Student: What is the target, and where does the binder sit?

Tutor: It is a DUF2147 domain-containing protein from Pseudomonadota. The site is a patch of strands and neighboring loops.

Student: Here is the target sequence: MACTKTLVIAISAALLAAPPAFAQGAGEPTGVWLTQSGDARVKVSKCGGGICGVIVGLKEPIDQATGKPQVDDKNPDPALKKRPMIGLPLFSGMQPASPNKWSGQIYNADDGSSYASTVSLAGPDTLRVEGCVGALCGGENWTRVGR

And the starting 76-residue minibinder: MEFNIYTMILDKLKEIQETDAFSLEETADILKFIREILKLPPPVKDKELIKNRKEAKKLFKVVEKEFLEKVKKANQ

Backbone model:
């Protein structure tokens, strides 16, 4: 009472080149990004048909001069100077400009200024952030550190 | 972020010195814009911004002098 058939399965390695996906799955701007200096982590998410970015972590969350959590004290608006750095919106509703590129305004808490800016995927784990004031431009690369 | 208004000024001033990307008229407009930014009140407690502003003011004076000499030669 045993029908033992040894089935020799020929392993056909049909390496179908559908190499995927490795480029497409990682082509989204959403996730958690480390700024070029390493000083901040920024969560980028979809919002209003575009993308938003907020600070979610700091290398130094406590201001060494005050002993308190860092605040937005460079902001020119007195009503905003005391808002926490963690949770601070850096950009709100940057809109698609071209494939893998968004444009809008970015706030830099380090100097209290906003810049007409672009954010682009330079690679699956690299986000290029560029900002301008008139003819003056700067930029940096952010590195993905989470989803 | 790694960049701020003063590092952007420094990068533009270096670009003016190191390349021929800008006409005399374009250079004049850029330097005029930078001068207006440098007239704004300086940062008070931020050591990096204070340092970058000092460097930007120093380089601005050099580039402005070089530009004026270039204009004089163009008028000969």

Tutor: Every structure and binding outcome here is a prediction from a modelled interface, not a measurement.

Student: Binder F3 packs against target G131, G138, G139 and E140, with a backbone hydrogen bond to N108. Binder D46 salt-bridges target K74. Would F3K+D46Y bind weaker or stronger than the start?

Tutor: Far weaker, by prediction, with no reliable pose. Lysine probably covers the glycines poorly, and tyrosine cannot keep the salt bridge.

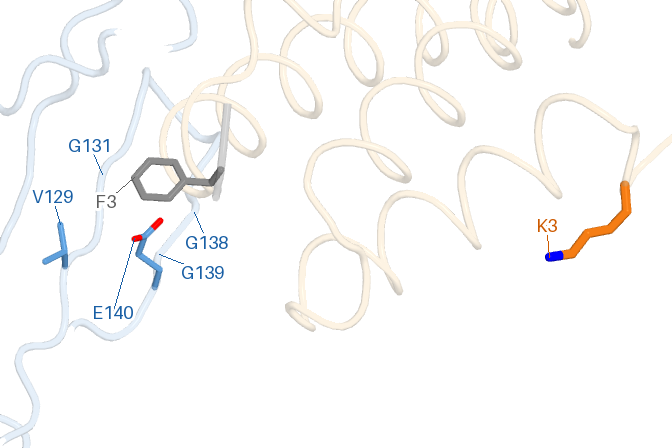
F3K overlaid on the earlier pose near target G131, G138 and E140, with the old side chain gray, the new orange and target residues blue. Here and below, any dashes link polar atoms that lie close in one sampled model; the text follows the consensus of the predictions, so the two can differ.

Student: In the binder's first helix, M8 touches target Y115, C132, L136 and C137, while K12 meets target L136 and hydrogen-bonds to A135's backbone. Would M8W+K12Y beat the running best?

Tutor: It is predicted to fall far short. Its placement is uncertain; two bulky rings may not fit.

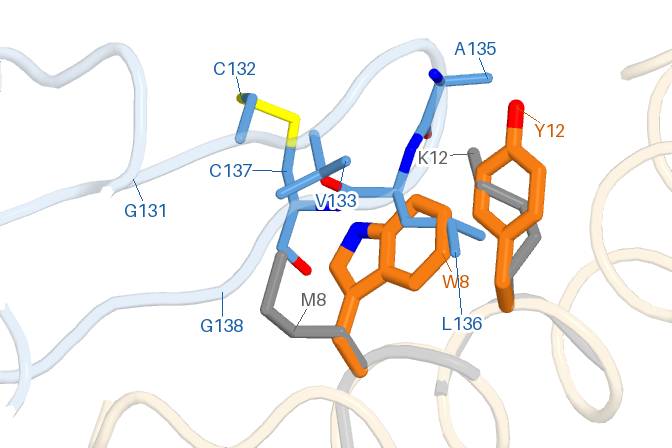
M8W+K12Y overlaid on the earlier pose near target C132, A135 and L136.

Student: Binder I5 touches target V133 and makes backbone hydrogen bonds to D111 and Y115. F33, in the binder's second helix, meets target V133, G134 and L136. Does I5L+F33W improve affinity?

Tutor: No, predicted affinity drops, and no dependable pose emerges. Either new shape might fit poorly around target V133.

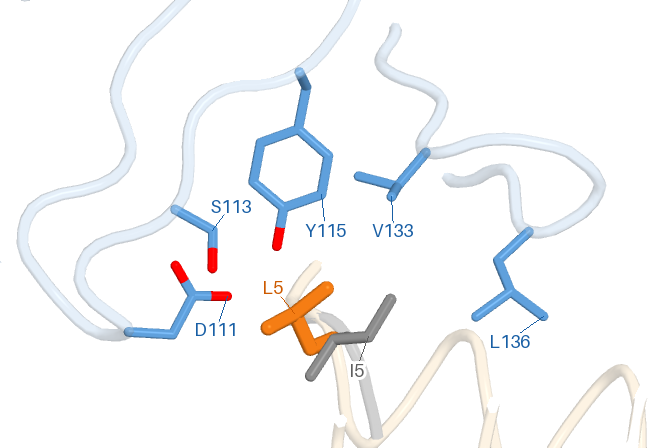
I5L near target D111, Y115 and V133.

Student: Binder L10 and E48, in the first and third helices, make no steady target contact. After L10I+E48K, how well does it bind?

Tutor: Better than before, the prediction says, so this becomes the running best. Neither new residue steadily touches the target, so contacts don't explain the gain.

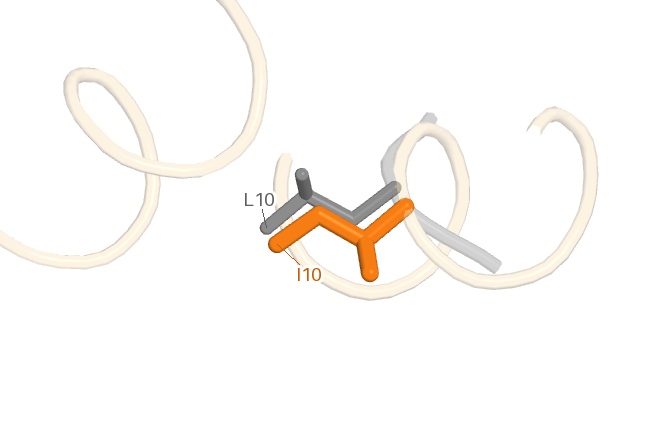
L10I, with no target residue close enough to draw.

Student: Binder F3 now lies against target Y115 and the glycines, while binder loop residue K45 has no steady partner. Is F3M+K45H an improvement?

Tutor: No, a predicted regression. M3 still covers the glycines and H45 reaches target A65, but contacts with target Y115 and I106 and the K74 salt bridge go. Binder K48 gains a salt bridge to target D39, while binder D46 nears the like-charged target D110. Losing the ring may contribute.

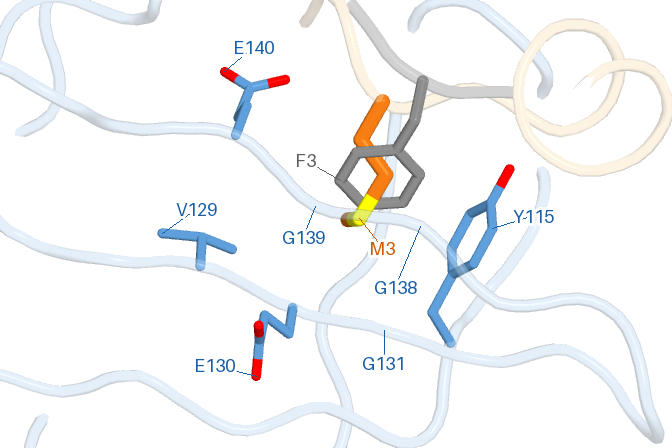
F3M near target Y115, G131 and E140.

Student: Binder I5 and F33 both touch target V133, and F33 also meets target L136. Would I5L+F33I bind weaker or stronger?

Tutor: Weaker is the prediction. L5 keeps the backbone bonds, but I33 only grazes target A135 and L136. Both lose target V133, a plausible cause.

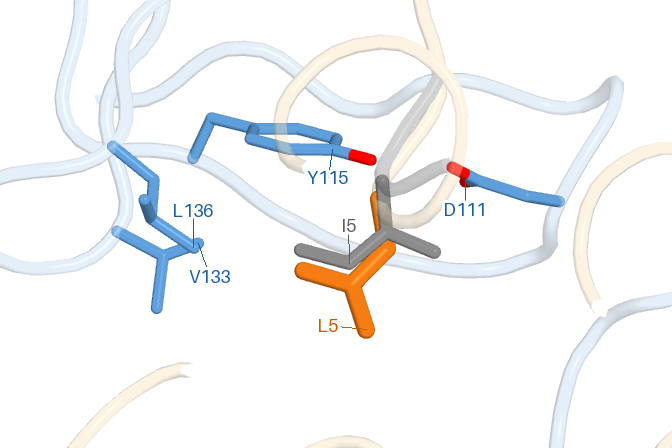
I5L beside target Y115, V133 and L136.

Student: I5V+K48E changes that same isoleucine and a binder lysine without steady contacts. If built, would it beat the running best?

Tutor: It is expected to fall short. V5 keeps the backbone bonds but loses target V133, perhaps being too short, although binder F33 gains target G134. E48 has no steady partner, yet that reversal may also matter.

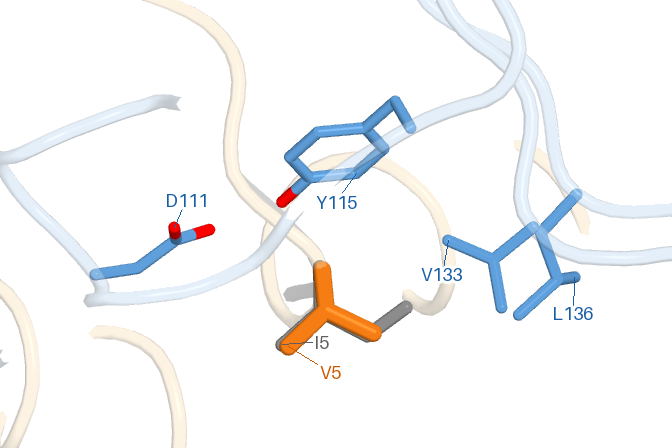
I5V near target D111, Y115 and V133.

Student: In the binder's opening loop, M1 touches target I106, N108 and E140, and E2 touches target Q36 and S37. Both make backbone hydrogen bonds. Does M1E+E2N improve affinity?

Tutor: No, computed affinity drops sharply, with no trustworthy pose. A glutamate near target D110 and E140 is probably repelled.

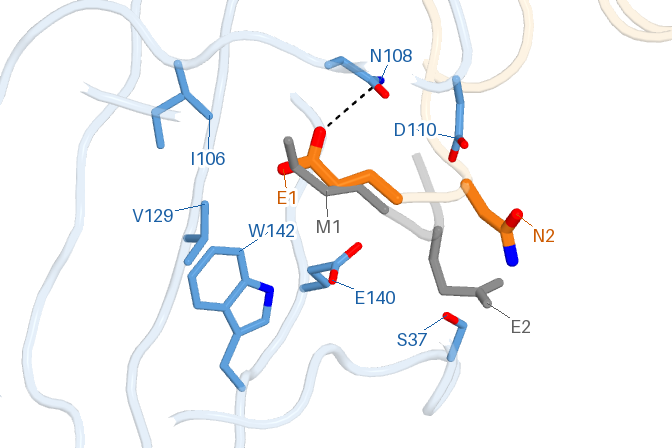
M1E+E2N near target S37, I106, D110 and E140.

Student: Binder M8 nestles among target Y115, C132, L136, C137 and G138, while binder I9 just brushes L136. How well does M8L+I9W bind?

Tutor: Much less well, by prediction, and its position is unresolved. Branched leucine may not fit where flexible methionine does, or tryptophan may crowd the interface.

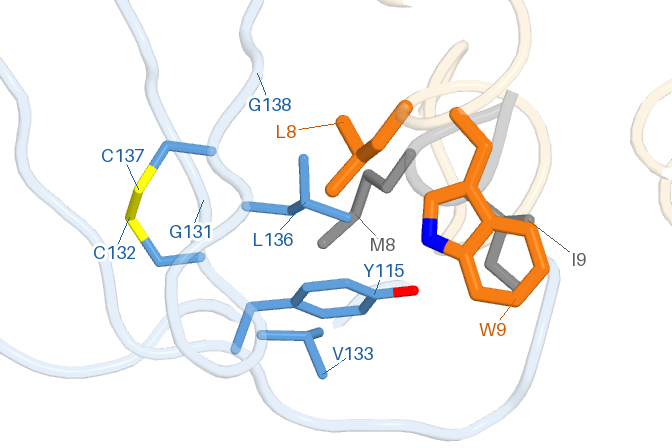
M8L+I9W near target Y115, L136 and C137.

Student: In the binder's second helix, E25 has no steady contact and F33 rests against target V133 and L136. Is E25S+F33V an improvement?

Tutor: No, modelled binding worsens. S25 finds no partner and V33 only skims target L136, suggesting valine lacks the reach.

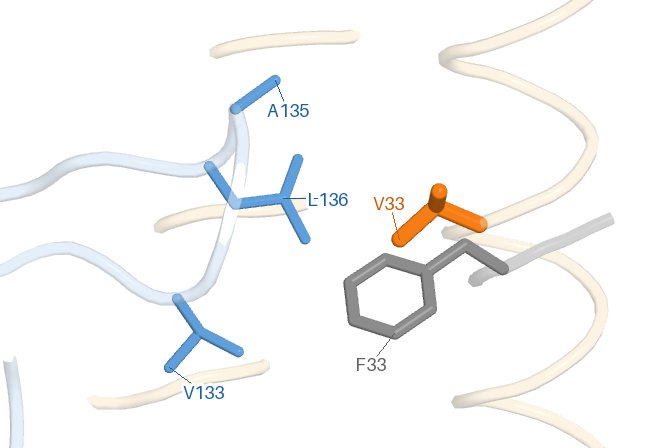
F33V near target V133, A135 and L136.

Student: Binder M1 lies against target I106, and binder F3 over target Y115 and the glycines. Would M1N+F3L bind weaker or stronger?

Tutor: Far weaker, as computed, with no convincing pose. Polar asparagine and nonaromatic leucine probably give up close nonpolar packing.

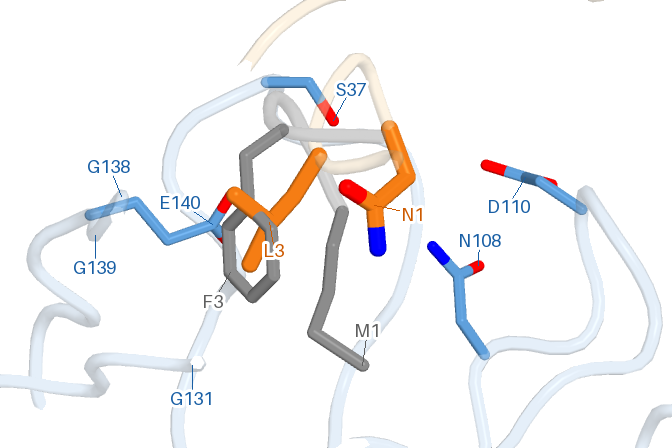
M1N+F3L near target N108, G131 and E140.

Student: Binder I9 grazes target L136, and binder K45 has no lasting contact. Would I9R+K45N beat the running best?

Tutor: It is predicted to fall far short, without a settled pose. Those sparse contacts don't explain it, though arginine might disturb the binder's own packing.

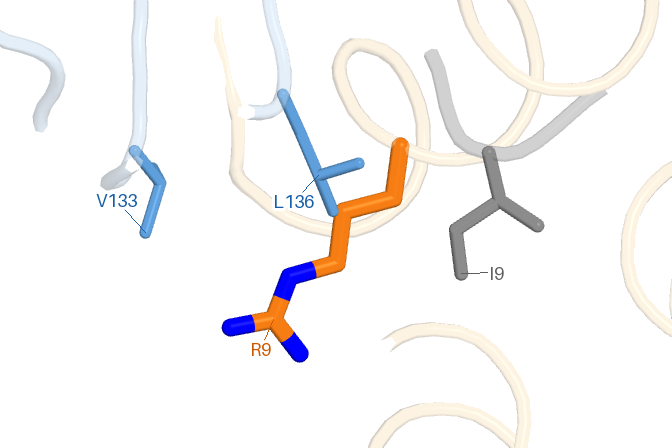
I9R overlaid on the earlier pose near target V133 and L136.

Student: Binder F3 covers the target glycines, and L49, in the binder's third helix, touches target D111. Does F3V+L49A improve affinity?

Tutor: No, expected affinity falls steeply, and the binder cannot be placed reliably. Shrinking both side chains probably removes too much contact surface.

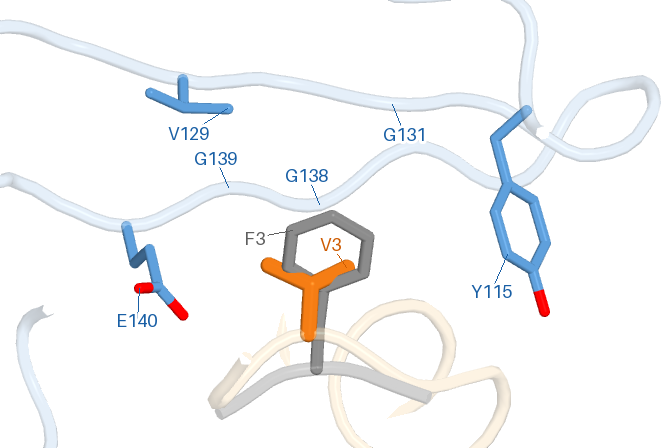
F3V near target Y115, G131 and G138.

Student: Binder F33 spans target V133 and L136, while I50, in the binder's third helix, has no steady target contact. How well does F33L+I50L bind?

Tutor: Better, by prediction, making it the running best. L33 keeps only target L136, and binder M1 gains a backbone hydrogen bond to target N108. That bond may help, but neither mutation can be credited alone.

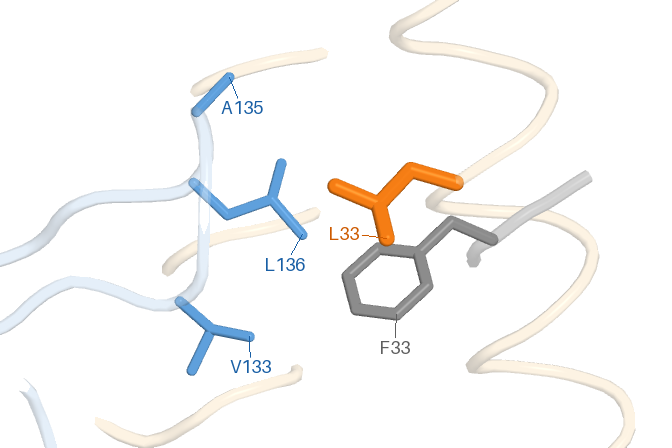
F33L near target V133, A135 and L136.

Student: Binder L33 now touches target L136, and binder loop residue D46 salt-bridges target K74. Is L33F+D46T an improvement?

Tutor: Yes, a predicted improvement, and both mutations carry forward. F33 regains target V133, T46 touches target K74 without a salt bridge, and binder F3 adds target E140. The extra packing may be responsible.

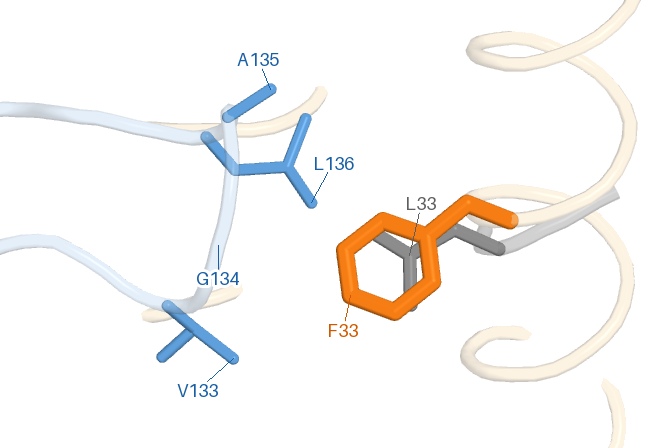
L33F near target V133, G134 and L136.

Student: Binder K12 and F33 both meet target L136, with F33 also on target V133. Would K12Q+F33L bind weaker or stronger?

Tutor: Weaker, the prediction says. Both keep target L136, but V133 is lost. Perhaps leucine was merely tolerated alongside I50L earlier, though removing the lysine's charge could also cost something.

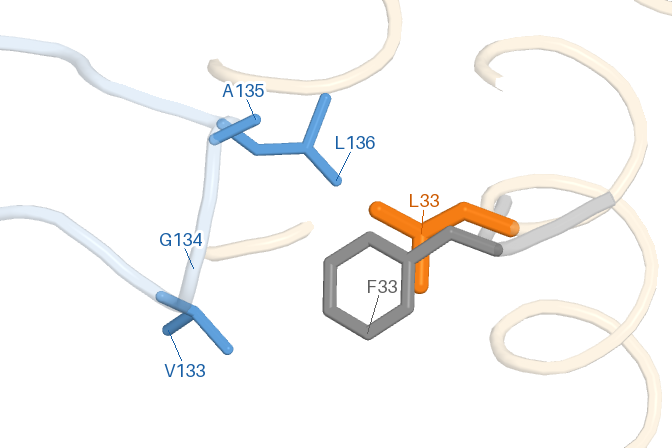
F33L beside target V133, G134 and L136.

Student: Binder M1 now packs against target I106, N108, E140 and W142, and binder F33 against target V133 and L136. Would M1A+F33A beat the running best?

Tutor: It is expected to fall far short. A1 retains only its backbone bonds to target N108 and D110, and A33 loses steady contact. Backbone bonding apparently cannot make up for the missing side chains.

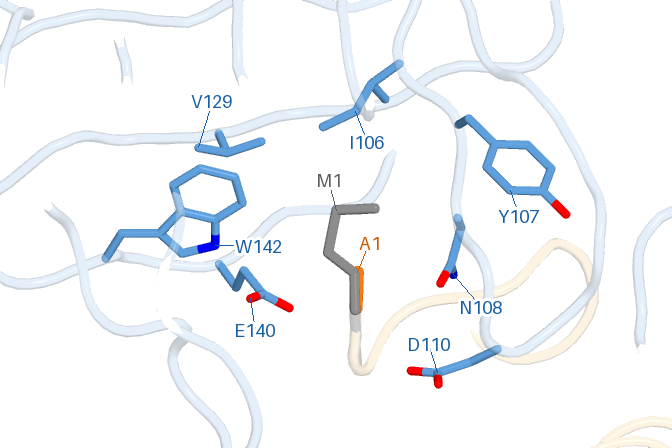
M1A near target I106, N108 and W142.

Student: Binder F3 covers target Y115, E140 and the glycines, and binder T46 touches target K74. Does F3W+T46D improve affinity?

Tutor: No, predicted affinity drops. W3 adds target I106 and a hydrogen bond to E140, and D46 restores the salt bridge, but binder M1 loses its backbone bond to target N108. The larger ring may nudge the loop, or aspartate may suit position 46 less well.

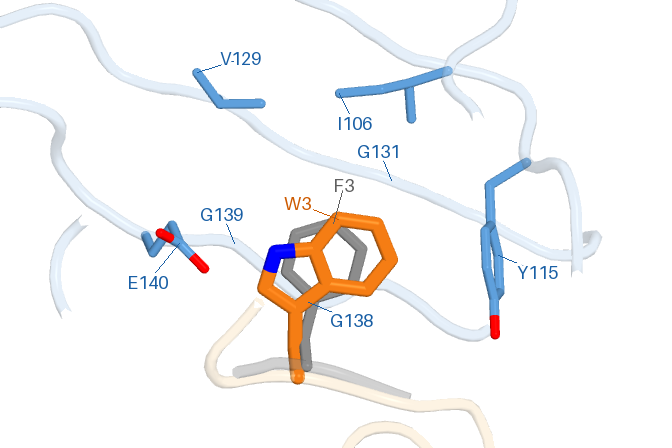
F3W near target I106, Y115 and E140.

Student: Binder M8 sits among target Y115, G131, L136, C137 and G138, with binder F33 on target V133 and L136. How well does M8K+F33P bind?

Tutor: Far less well, as modelled, with no credible pose. Lysine would probably bury a charge, and proline may disrupt the second helix.

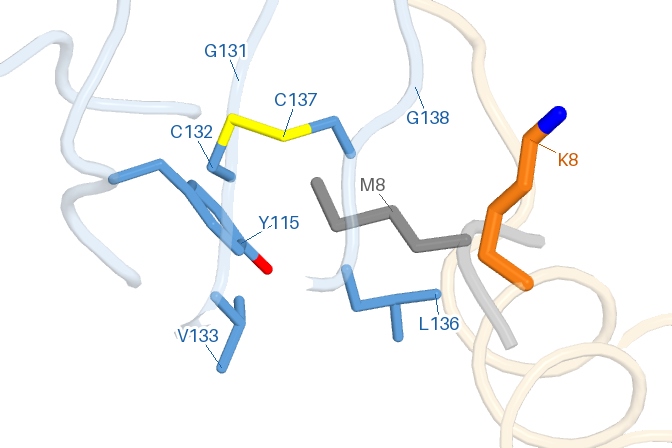
M8K near target Y115, L136 and C137.

Student: Which design ranks highest overall?

Tutor: The one carrying L10I+D46T+E48K+I50L, with a confidently modelled interface and far better predicted binding than the start. Its sequence is: MEFNIYTMIIDKLKEIQETDAFSLEETADILKFIREILKLPPPVKTKKLLKNRKEAKKLFKVVEKEFLEKVKKANQ

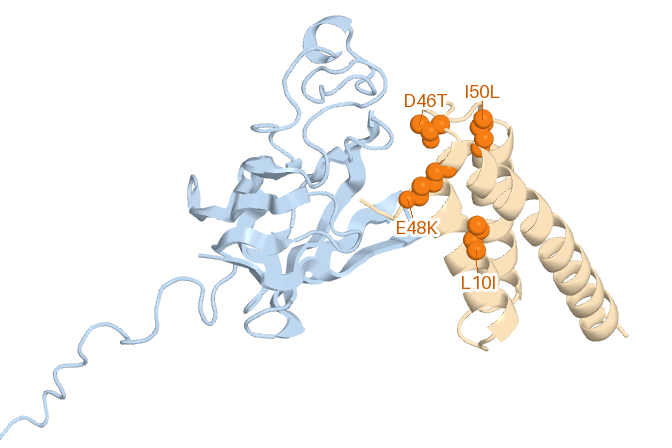
The final complex, target pale blue and binder pale orange, with side chains that differ from the start as orange spheres.

Student: So what does this target want from a binder?

Tutor: The predictions favor an opening loop that makes backbone hydrogen bonds to target N108, D110 and E140. They favor methionine at binder position 1, reaching target I106 and W142, and phenylalanine at 3, over glycines that leave room for a ring. On the binder's helices, they favor isoleucine at 5, flexible methionine at 8 and phenylalanine at 33, together covering target Y115, V133 and L136. Leucine at 33 can be tolerated.

At the edge, binder T46 meets target K74 without needing a salt bridge, and binder L49 meets target D111. Binder I10, K48 and L50 accompany gains without steady target contact. Because the mutations come in pairs, each single preference is an inference. With that caution, the predictions argue against charges at binder positions 1, 3, 8 and 9, small side chains at 1, 3 and 33, and tryptophan in these nonpolar spots.